Scientist: The target is a bacterial CobQ/CobB/MinD/ParA nucleotide binding domain-containing protein: MKGIAVVGTRGGVGKTSICHLLALGAAWKNIPAYLMHTDNREPISVNGRAYTFYDARKPETLSTLMGAAMNNDGLCIVDSGGNRPKFDKWIAESVDLVLMPITPDPESVDMALLHMQQLEEYGAKNVRFLLNMVSSNKNEQARDFRKYFYKIPEDKIIGKLKKVAAVKRLRESDTEPFKTPPSNVNNLSRTLYFMVKSALENIEESEEKEQSMKV

The starting design is a 64-residue minibinder: SVKQLEMSEEEKAELIAGTQSIADFADDYLKKTPANDPKTAIGRFLASNIKRTLEILVKMTKKM

Computed backbone of the complex, before any changes:
């Protein structure tokens, strides 16, 4: 079982939408996905999703669900609201990957770098970034990278996702159970799952190599 | 390696029952929809996935 926390320090970076998109991508790949809601807002309880959606705002509930899920090949996804130091410390100690979505603007980048430093002080070993809501124009993407994303260590960037308006609807309540998302959302979900799976494999390989080199 | 915090047996039972109820909802969808209808084929795939996922979680939670 792999544990992932999606952490955002600013509204509008797409944290919750990324959590739902990742869970959907895992489900399309026939991987069990357990989405843990920990934001302090009241969750929308919905049936008819291909992945779990749990109110895990109580730490006992979160630790129990993650502990139970760790003995299979699924993906445990923690939607973190941020700005909760004791909870951020638990995340830093408990998950295999801290994923930070960032958008092409200075505030998003600067706040993410500051929060990465805080999480690393709490003991997080594997903080990575997802460039979210990037322009579909290649010249604009390159300009945004030079202007905004240059501060982010390139080896910590797992990939980028274009903005797709329908993605935000994944987190909304729906009266039809098991409604099929649009194909562009499904494709994006598979892309995100692949990027995250690759990042987790790279982390695992690096930790195995590092352990074998110690005397 | 997830740090474990204590949950009361009553809270654990409520979590298990709630989880099983969601799995039962997906199972009911599968029982009520035709297996060979393109209109429900994707919905049935999603429901089958969540049913399996939640039954695994219930089983593992009971072991804790």
């Amino acid at each position: 079982m792999k544990g992932i926390a999606v952490v955002g320090t600013r509204g509008g970076v797409g944290k919750t939408s990324i959590c739902h998109l990742l869970a959907l991508g895992a489900a399309w790949k026939n991987i069990p996905a357990y989405l843990m809601h920990t934001d302090n807002r009241e969750p929308i309880s919905v049936n008819g999703r291909a992945y779990t959606f749990y109110d895990a705002r109580k730490p006992e509930t979160l630790s129990t669900l993650m502990g139970a899920a760790m003995n299979n090949d699924g993906l445990c996804i923690v939607d973190s609201g941020g700005n909760r130091p004791k909870f951020d410390k638990w995340i830093a100690e408990s998950v295999d990957l801290v994923l930070m979505p960032i958008t092409p603007d200075p505030e998003s980048v600067d706040m993410a770098l500051l929060h990465m430093q805080q999480l690393e002080e709490y003991g997080a070993k594997n903080v990575r970034f997802l460039l979210n809501m990037v322009s579909s124009n290649k010249n604009e993407q390159a300009r945004d990278f030079r202007k905004y994303f240059y501060k982010i260590p390139e080896d910590k960037i797992i990939g980028k996702l274009k903005k797709v308006a329908a993605v935000k609807r994944l987190r909304e309540s729906d009266t039809e159970p098991f409604k099929t998302p649009p194909s562009n959302v499904n494709n994006l979900s598979r892309t995100l799952y692949f990027m995250v799976k690759s990042a987790l494999e790279n982390i695992e390989e690096s930790e195995e190599k590092e352990q074998s080199m110690k005397v | 390696s997830v740090k474990q915090l204590e949950m009361s047996e009553e809270e654990k039972a409520e979590l298990i029952a709630g989880t099983q109820s969601i799995a039962d909802f997906a199972d009911d969808y599968l029982k009520k929809t035709p297996a060979n209808d393109p209109k429900t084929a994707i919905g049935r795939f999603l429901a089958s996935n969540i049913k399996r996922t939640l039954e695994i979680l219930v089983k593992m939670t009971k072991k804790m």

How does it sit?

Colleague: Every structure and outcome here is computed, with no lab measurement behind it. The binder's opening loop lies along target P59 to M66 and reaches W90. Its first helix passes target Y54 and F178, and its second runs from target W28 and F178 across T52 toward A68.

Scientist: The first step is L5M/L46Q. If built, would it be expected to beat the start at binding?

Colleague: Most likely, yes, by a wide margin, so it becomes the running best. In the binder's loop, M5 keeps leucine's contacts with target P59, E60 and S63, and its longer side chain also reaches W90. In the second helix, Q46 rests against target A50 and F178, as leucine did. The mutations come together, so neither gets sole credit.

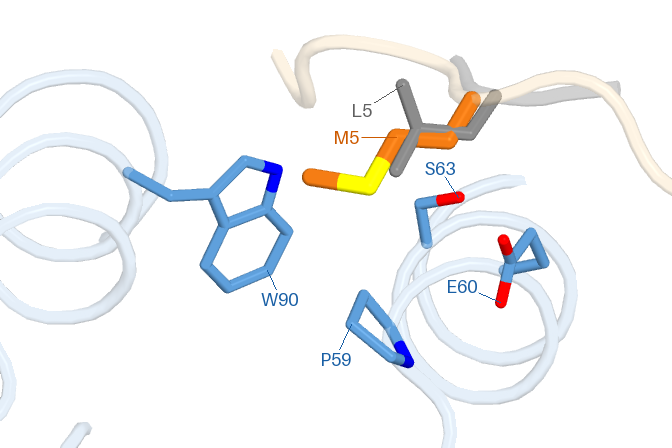
L5M, with the old side chain gray, the new one orange, and target P59, E60, S63 and W90 blue. Each close-up shows one of several predicted models, with close polar atoms joined by dashes; some don't hold up in repeat predictions, and the text doesn't count them.

Scientist: Is Q4R/Q46M predicted to make the binder stickier?

Colleague: No, likely far less sticky. Binder R4 loses glutamine's hydrogen bond to the target's S63 backbone, and neighboring M5 slips off target S63 and W90. Binder M46 adds contact with target W28 but gives up a polar tip. Either mutation could be responsible.

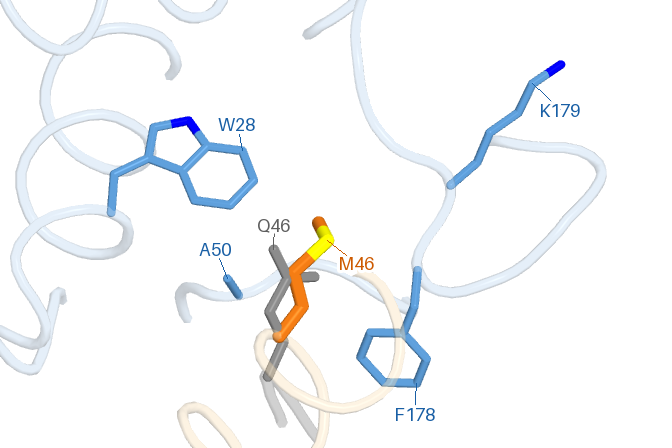
Q46M beside target W28, A50, F178 and K179.

Scientist: How would you classify the effect of M7K on binding?

Colleague: Sharply decreased, in the prediction. Binder M7 lies against target E60, T61 and T64. Lysine trades that for a salt bridge to E60, while binder K3 and Q4 lose their hydrogen bonds to the target. The charge pair apparently cannot replace the packing that seats this loop.

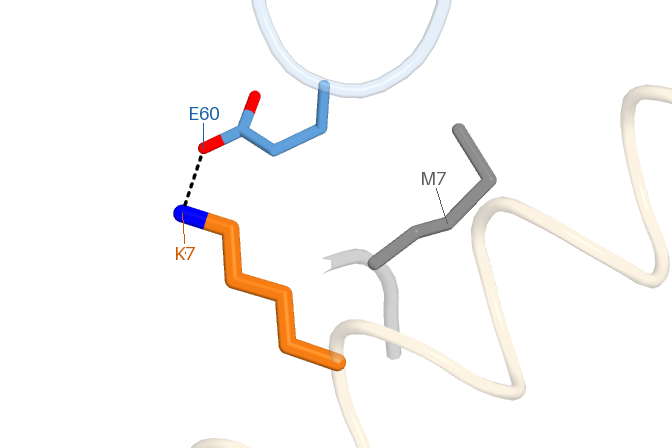
M7K near target E60, with the old binder laid onto the new pose.

Scientist: Is an I22L variant predicted to bind better than the running best?

Colleague: No; they're expected to be about even. In the first helix, I22 only grazes the target, whereas leucine settles against target Y54. Elsewhere, target F178 gains binder I50 and loses binder F25, so small shifts may cancel. I22 stays.

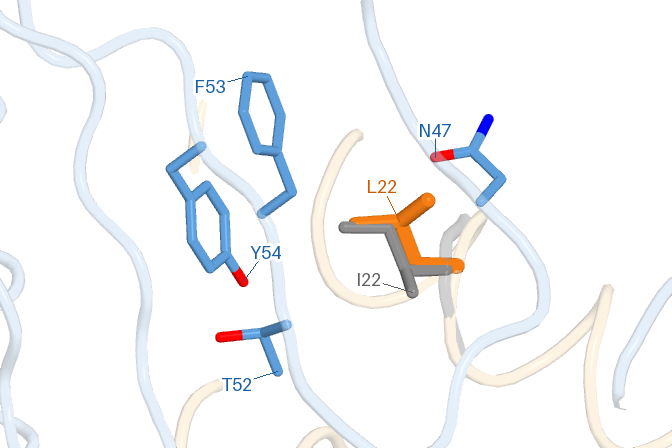
I22L beside target N47, T52, F53 and Y54.

Scientist: Is V2K/I50N expected to give a tighter grip?

Colleague: No, likely a looser one. Binder V2 nestles among target S63, M66, M70 and W90, a largely greasy patch where charged lysine finds no lasting hold. In the second helix, N50 gains hydrogen bonds to the target backbone at R49, A50 and Y51. Losing the valine may outweigh those, though this step cannot separate the two.

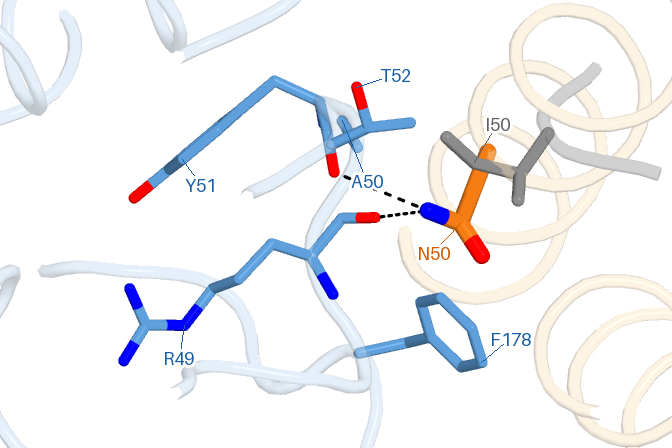
I50N among target R49, A50, Y51, T52 and F178.

Scientist: With L15E/F25Y, is binding increased, decreased or unchanged?

Colleague: Predicted to be greatly decreased. Both sit in the first helix, where L15 touches target Y54, T64 and L65, and F25 touches target N47, G48, P177 and F178. The variant cannot be placed reliably, so its contacts are unknown. Burying a charge at 15 or crowding in a hydroxyl at 25 could each be costly.

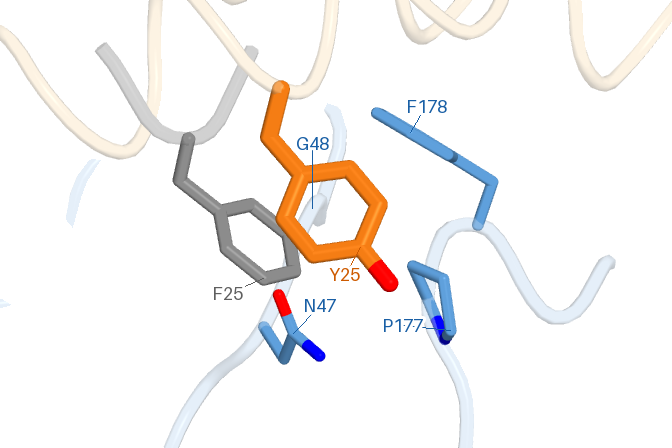
F25Y with target N47, G48, P177 and F178.

Scientist: Suppose T53M were built. Would it outdo the running best?

Colleague: Probably not; it is predicted to fall short. In the second helix, methionine keeps threonine's contacts with target P32 and Y34 and adds T52. The contacts don't explain the drop, though the site may prefer something small and polar.

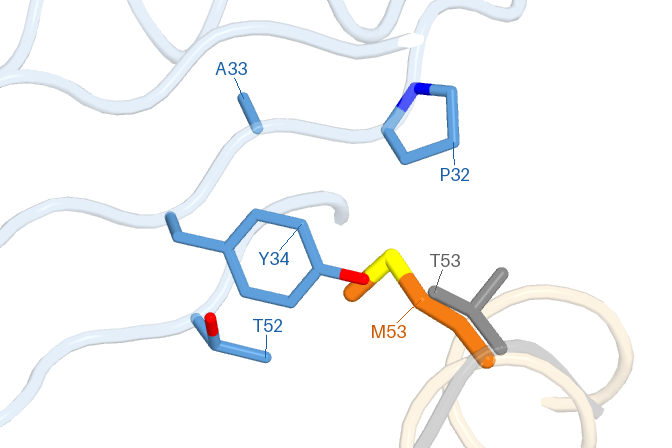
T53M against target P32, A33, Y34 and T52.

Scientist: Is L15T/T19L expected to add stickiness?

Colleague: No, it's likely unchanged, so neither is kept. The smaller binder T15 holds target Y54 and L65 but loses T64. One helical turn along, L19 replaces threonine's hydrogen bond to target Y54 with nonpolar contact. A loss at one position might mask a gain at the other.

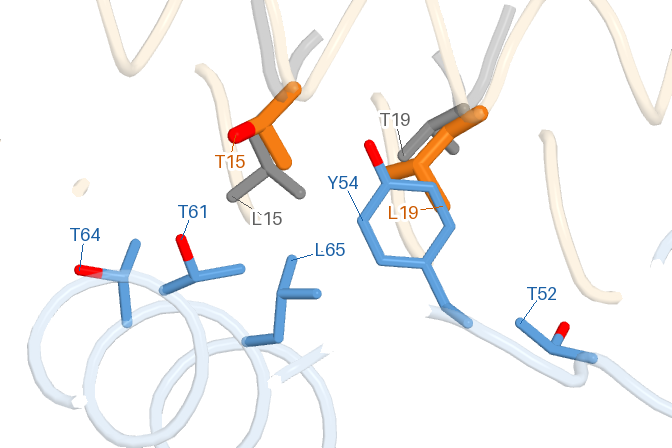
L15T/T19L facing target T52, Y54, T61, T64 and L65.

Scientist: Which way does Q46M/I50Q move binding?

Colleague: Down, as modelled. Binder M46 adds target W28 and K179 to its neighbors. Binder I50 simply leans on target A50 and Y51, whereas Q50 hydrogen-bonds to the target backbone at V46, R49 and Y51. Meanwhile, binder M5 loses its packing against target S63 and W90. That also happens with Q4R/Q46M, which casts suspicion on M46 without isolating it.

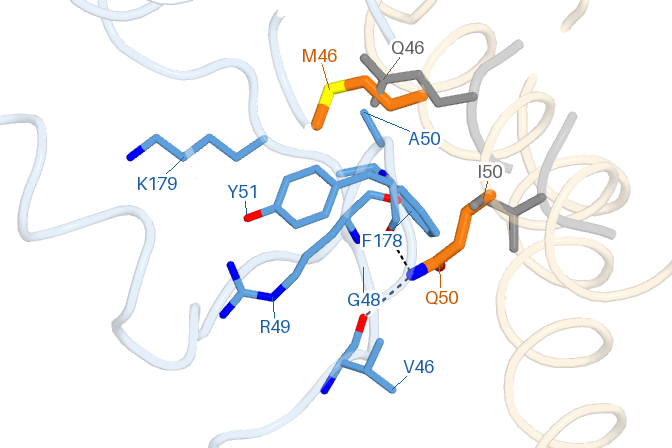
Q46M/I50Q amid target V46, R49, A50, Y51, F178 and K179.

Scientist: Would M5F/A41K beat the running best?

Colleague: Probably not; expect a tie, with neither carried forward. Like methionine, binder F5 touches target P59, E60 and W90, and it keeps the backbone hydrogen bond to S63 while losing the packing there. Position 41, in the second helix, has no consistent contact with the target as either alanine or lysine.

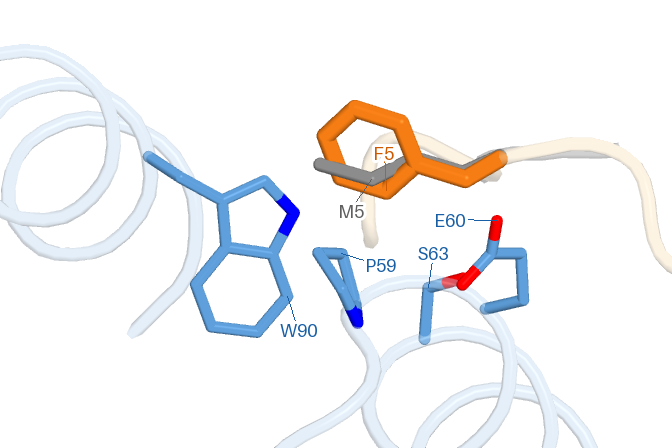
M5F beside target P59, E60, S63 and W90.

Scientist: Might M5F/T19L make the binder stickier?

Colleague: Yes, it is predicted to be stickier, and this becomes the running best. Binder F5 again lies against target P59, E60 and W90. Binder L19 gives up the hydrogen bond to target Y54 and packs against both Y54 and L65. With binder L15 retained, the two leucines plausibly form a continuous hydrophobic face. Still, each mutation appeared earlier in a neutral pair, and neither is seen alone.

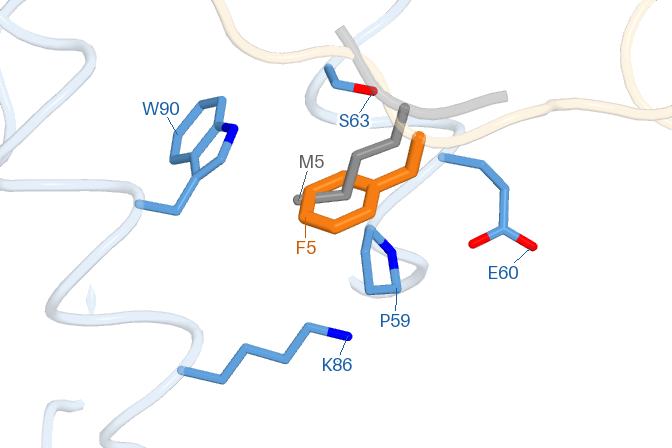
M5F with target P59, E60, S63, K86 and W90.

Scientist: On that background, how would you classify I42T?

Colleague: Predicted binding is about unchanged. Both side chains touch target W28 from the second helix, suggesting that this contact tolerates a smaller, more polar residue. I42 is retained.

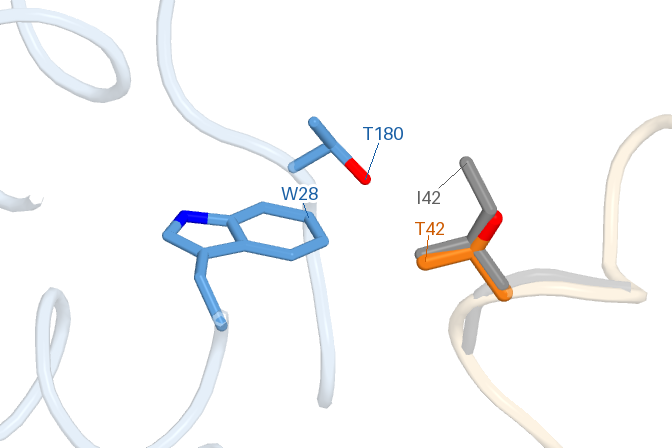
I42T near target W28 and T180.

Scientist: If I42E/Q46E were made, would it come out ahead?

Colleague: Probably not; it is expected to trail the running best. Binder E42 leaves target W28 to hydrogen-bond with T180, while binder E46 touches target A50 just as glutamine did. Two neighboring negative charges may be hard to accommodate against this rather nonpolar surface.

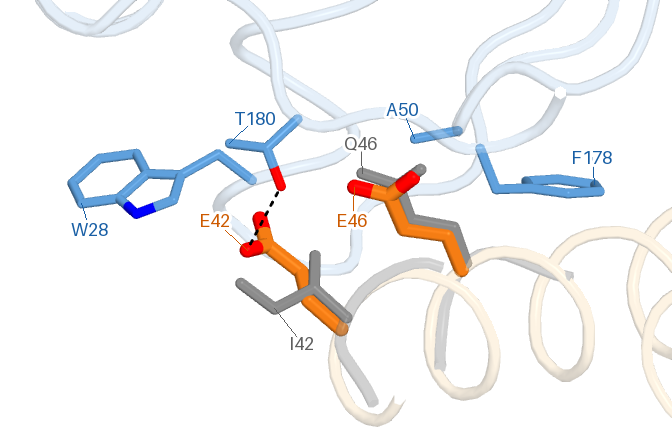
I42E/Q46E beside target W28, A50, F178 and T180.

Scientist: Is I50F/I56S predicted to strengthen the hold?

Colleague: No, it likely weakens it a great deal. Binder F50 adds target T52 and F178 to isoleucine's contacts, and binder S56 hydrogen-bonds to target N72, which I56 only brushed. But along the same helix, L54 loses target T52 and L57 loses target L65. Perhaps the bulky ring unseats the helix, though the serine may contribute.

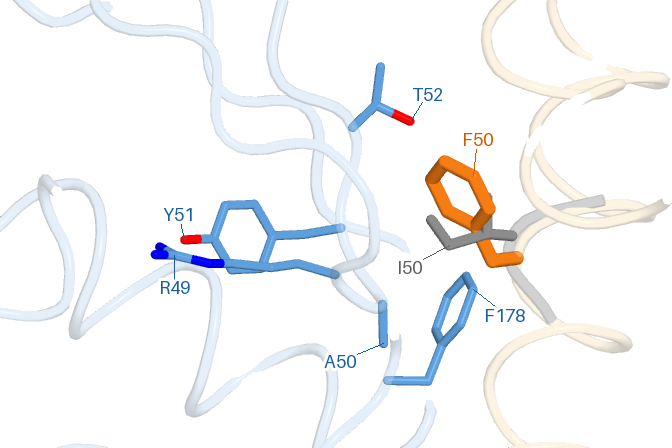
I50F among target R49, A50, Y51, T52 and F178.

Scientist: And I50Q alone: increased, decreased or unchanged?

Colleague: Increased, by prediction, so it is kept. Where isoleucine only packed against target A50 and Y51, glutamine hydrogen-bonds to the target backbone at V46, G48 and Y51 and lies against R49, Y51 and F178. Its amide seems to satisfy backbone groups that a hydrocarbon cannot. This points further to M46 as the liability in Q46M/I50Q, although the background differs too.

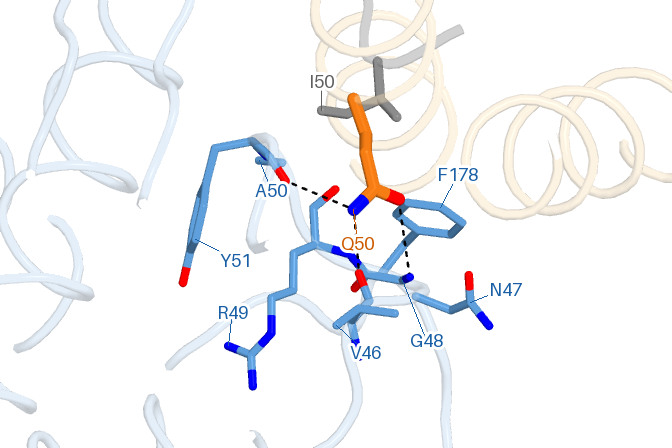
I50Q amid target V46, G48, R49, Y51 and F178.

Scientist: Which design ranks highest overall?

Colleague: The one carrying L5F/T19L/L46Q/I50Q relative to the start, which it is predicted to far surpass: SVKQFEMSEEEKAELIAGLQSIADFADDYLKKTPANDPKTAIGRFQASNQKRTLEILVKMTKKM

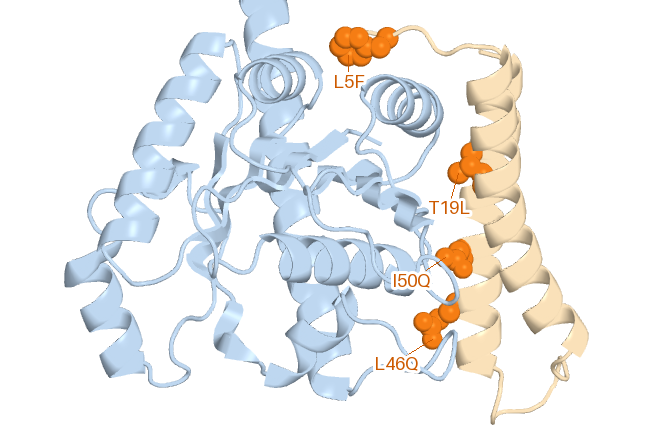
The whole final complex, with the target pale blue, the binder pale orange, and side chains that differ from the start as orange spheres.

Scientist: So what does this target want from a binder?

Colleague: The predictions favor hydrophobic side chains at binder positions 2, 5 and 7, seating the loop against the target's P59 to G67 helix and W90. They favor leucines at binder 15 and 19 over target Y54 and L65, with binder F25 retained beside target P177 and F178. In the second helix, they favor glutamine at 50 to bond with the target's backbone, neutral glutamine at 46, and threonine over methionine at 53, while nonpolar L54 and L57 cover target T52, Y34 and A68.

They disfavor lysine at binder 7. On the less certain evidence of paired mutations, they also argue against lysine at 2, arginine at 4, glutamate at 15, 42 or 46, methionine at 46, and a bulky ring at 50. An added contact or salt bridge is no assurance of better predicted binding, particularly when existing packing is lost with it.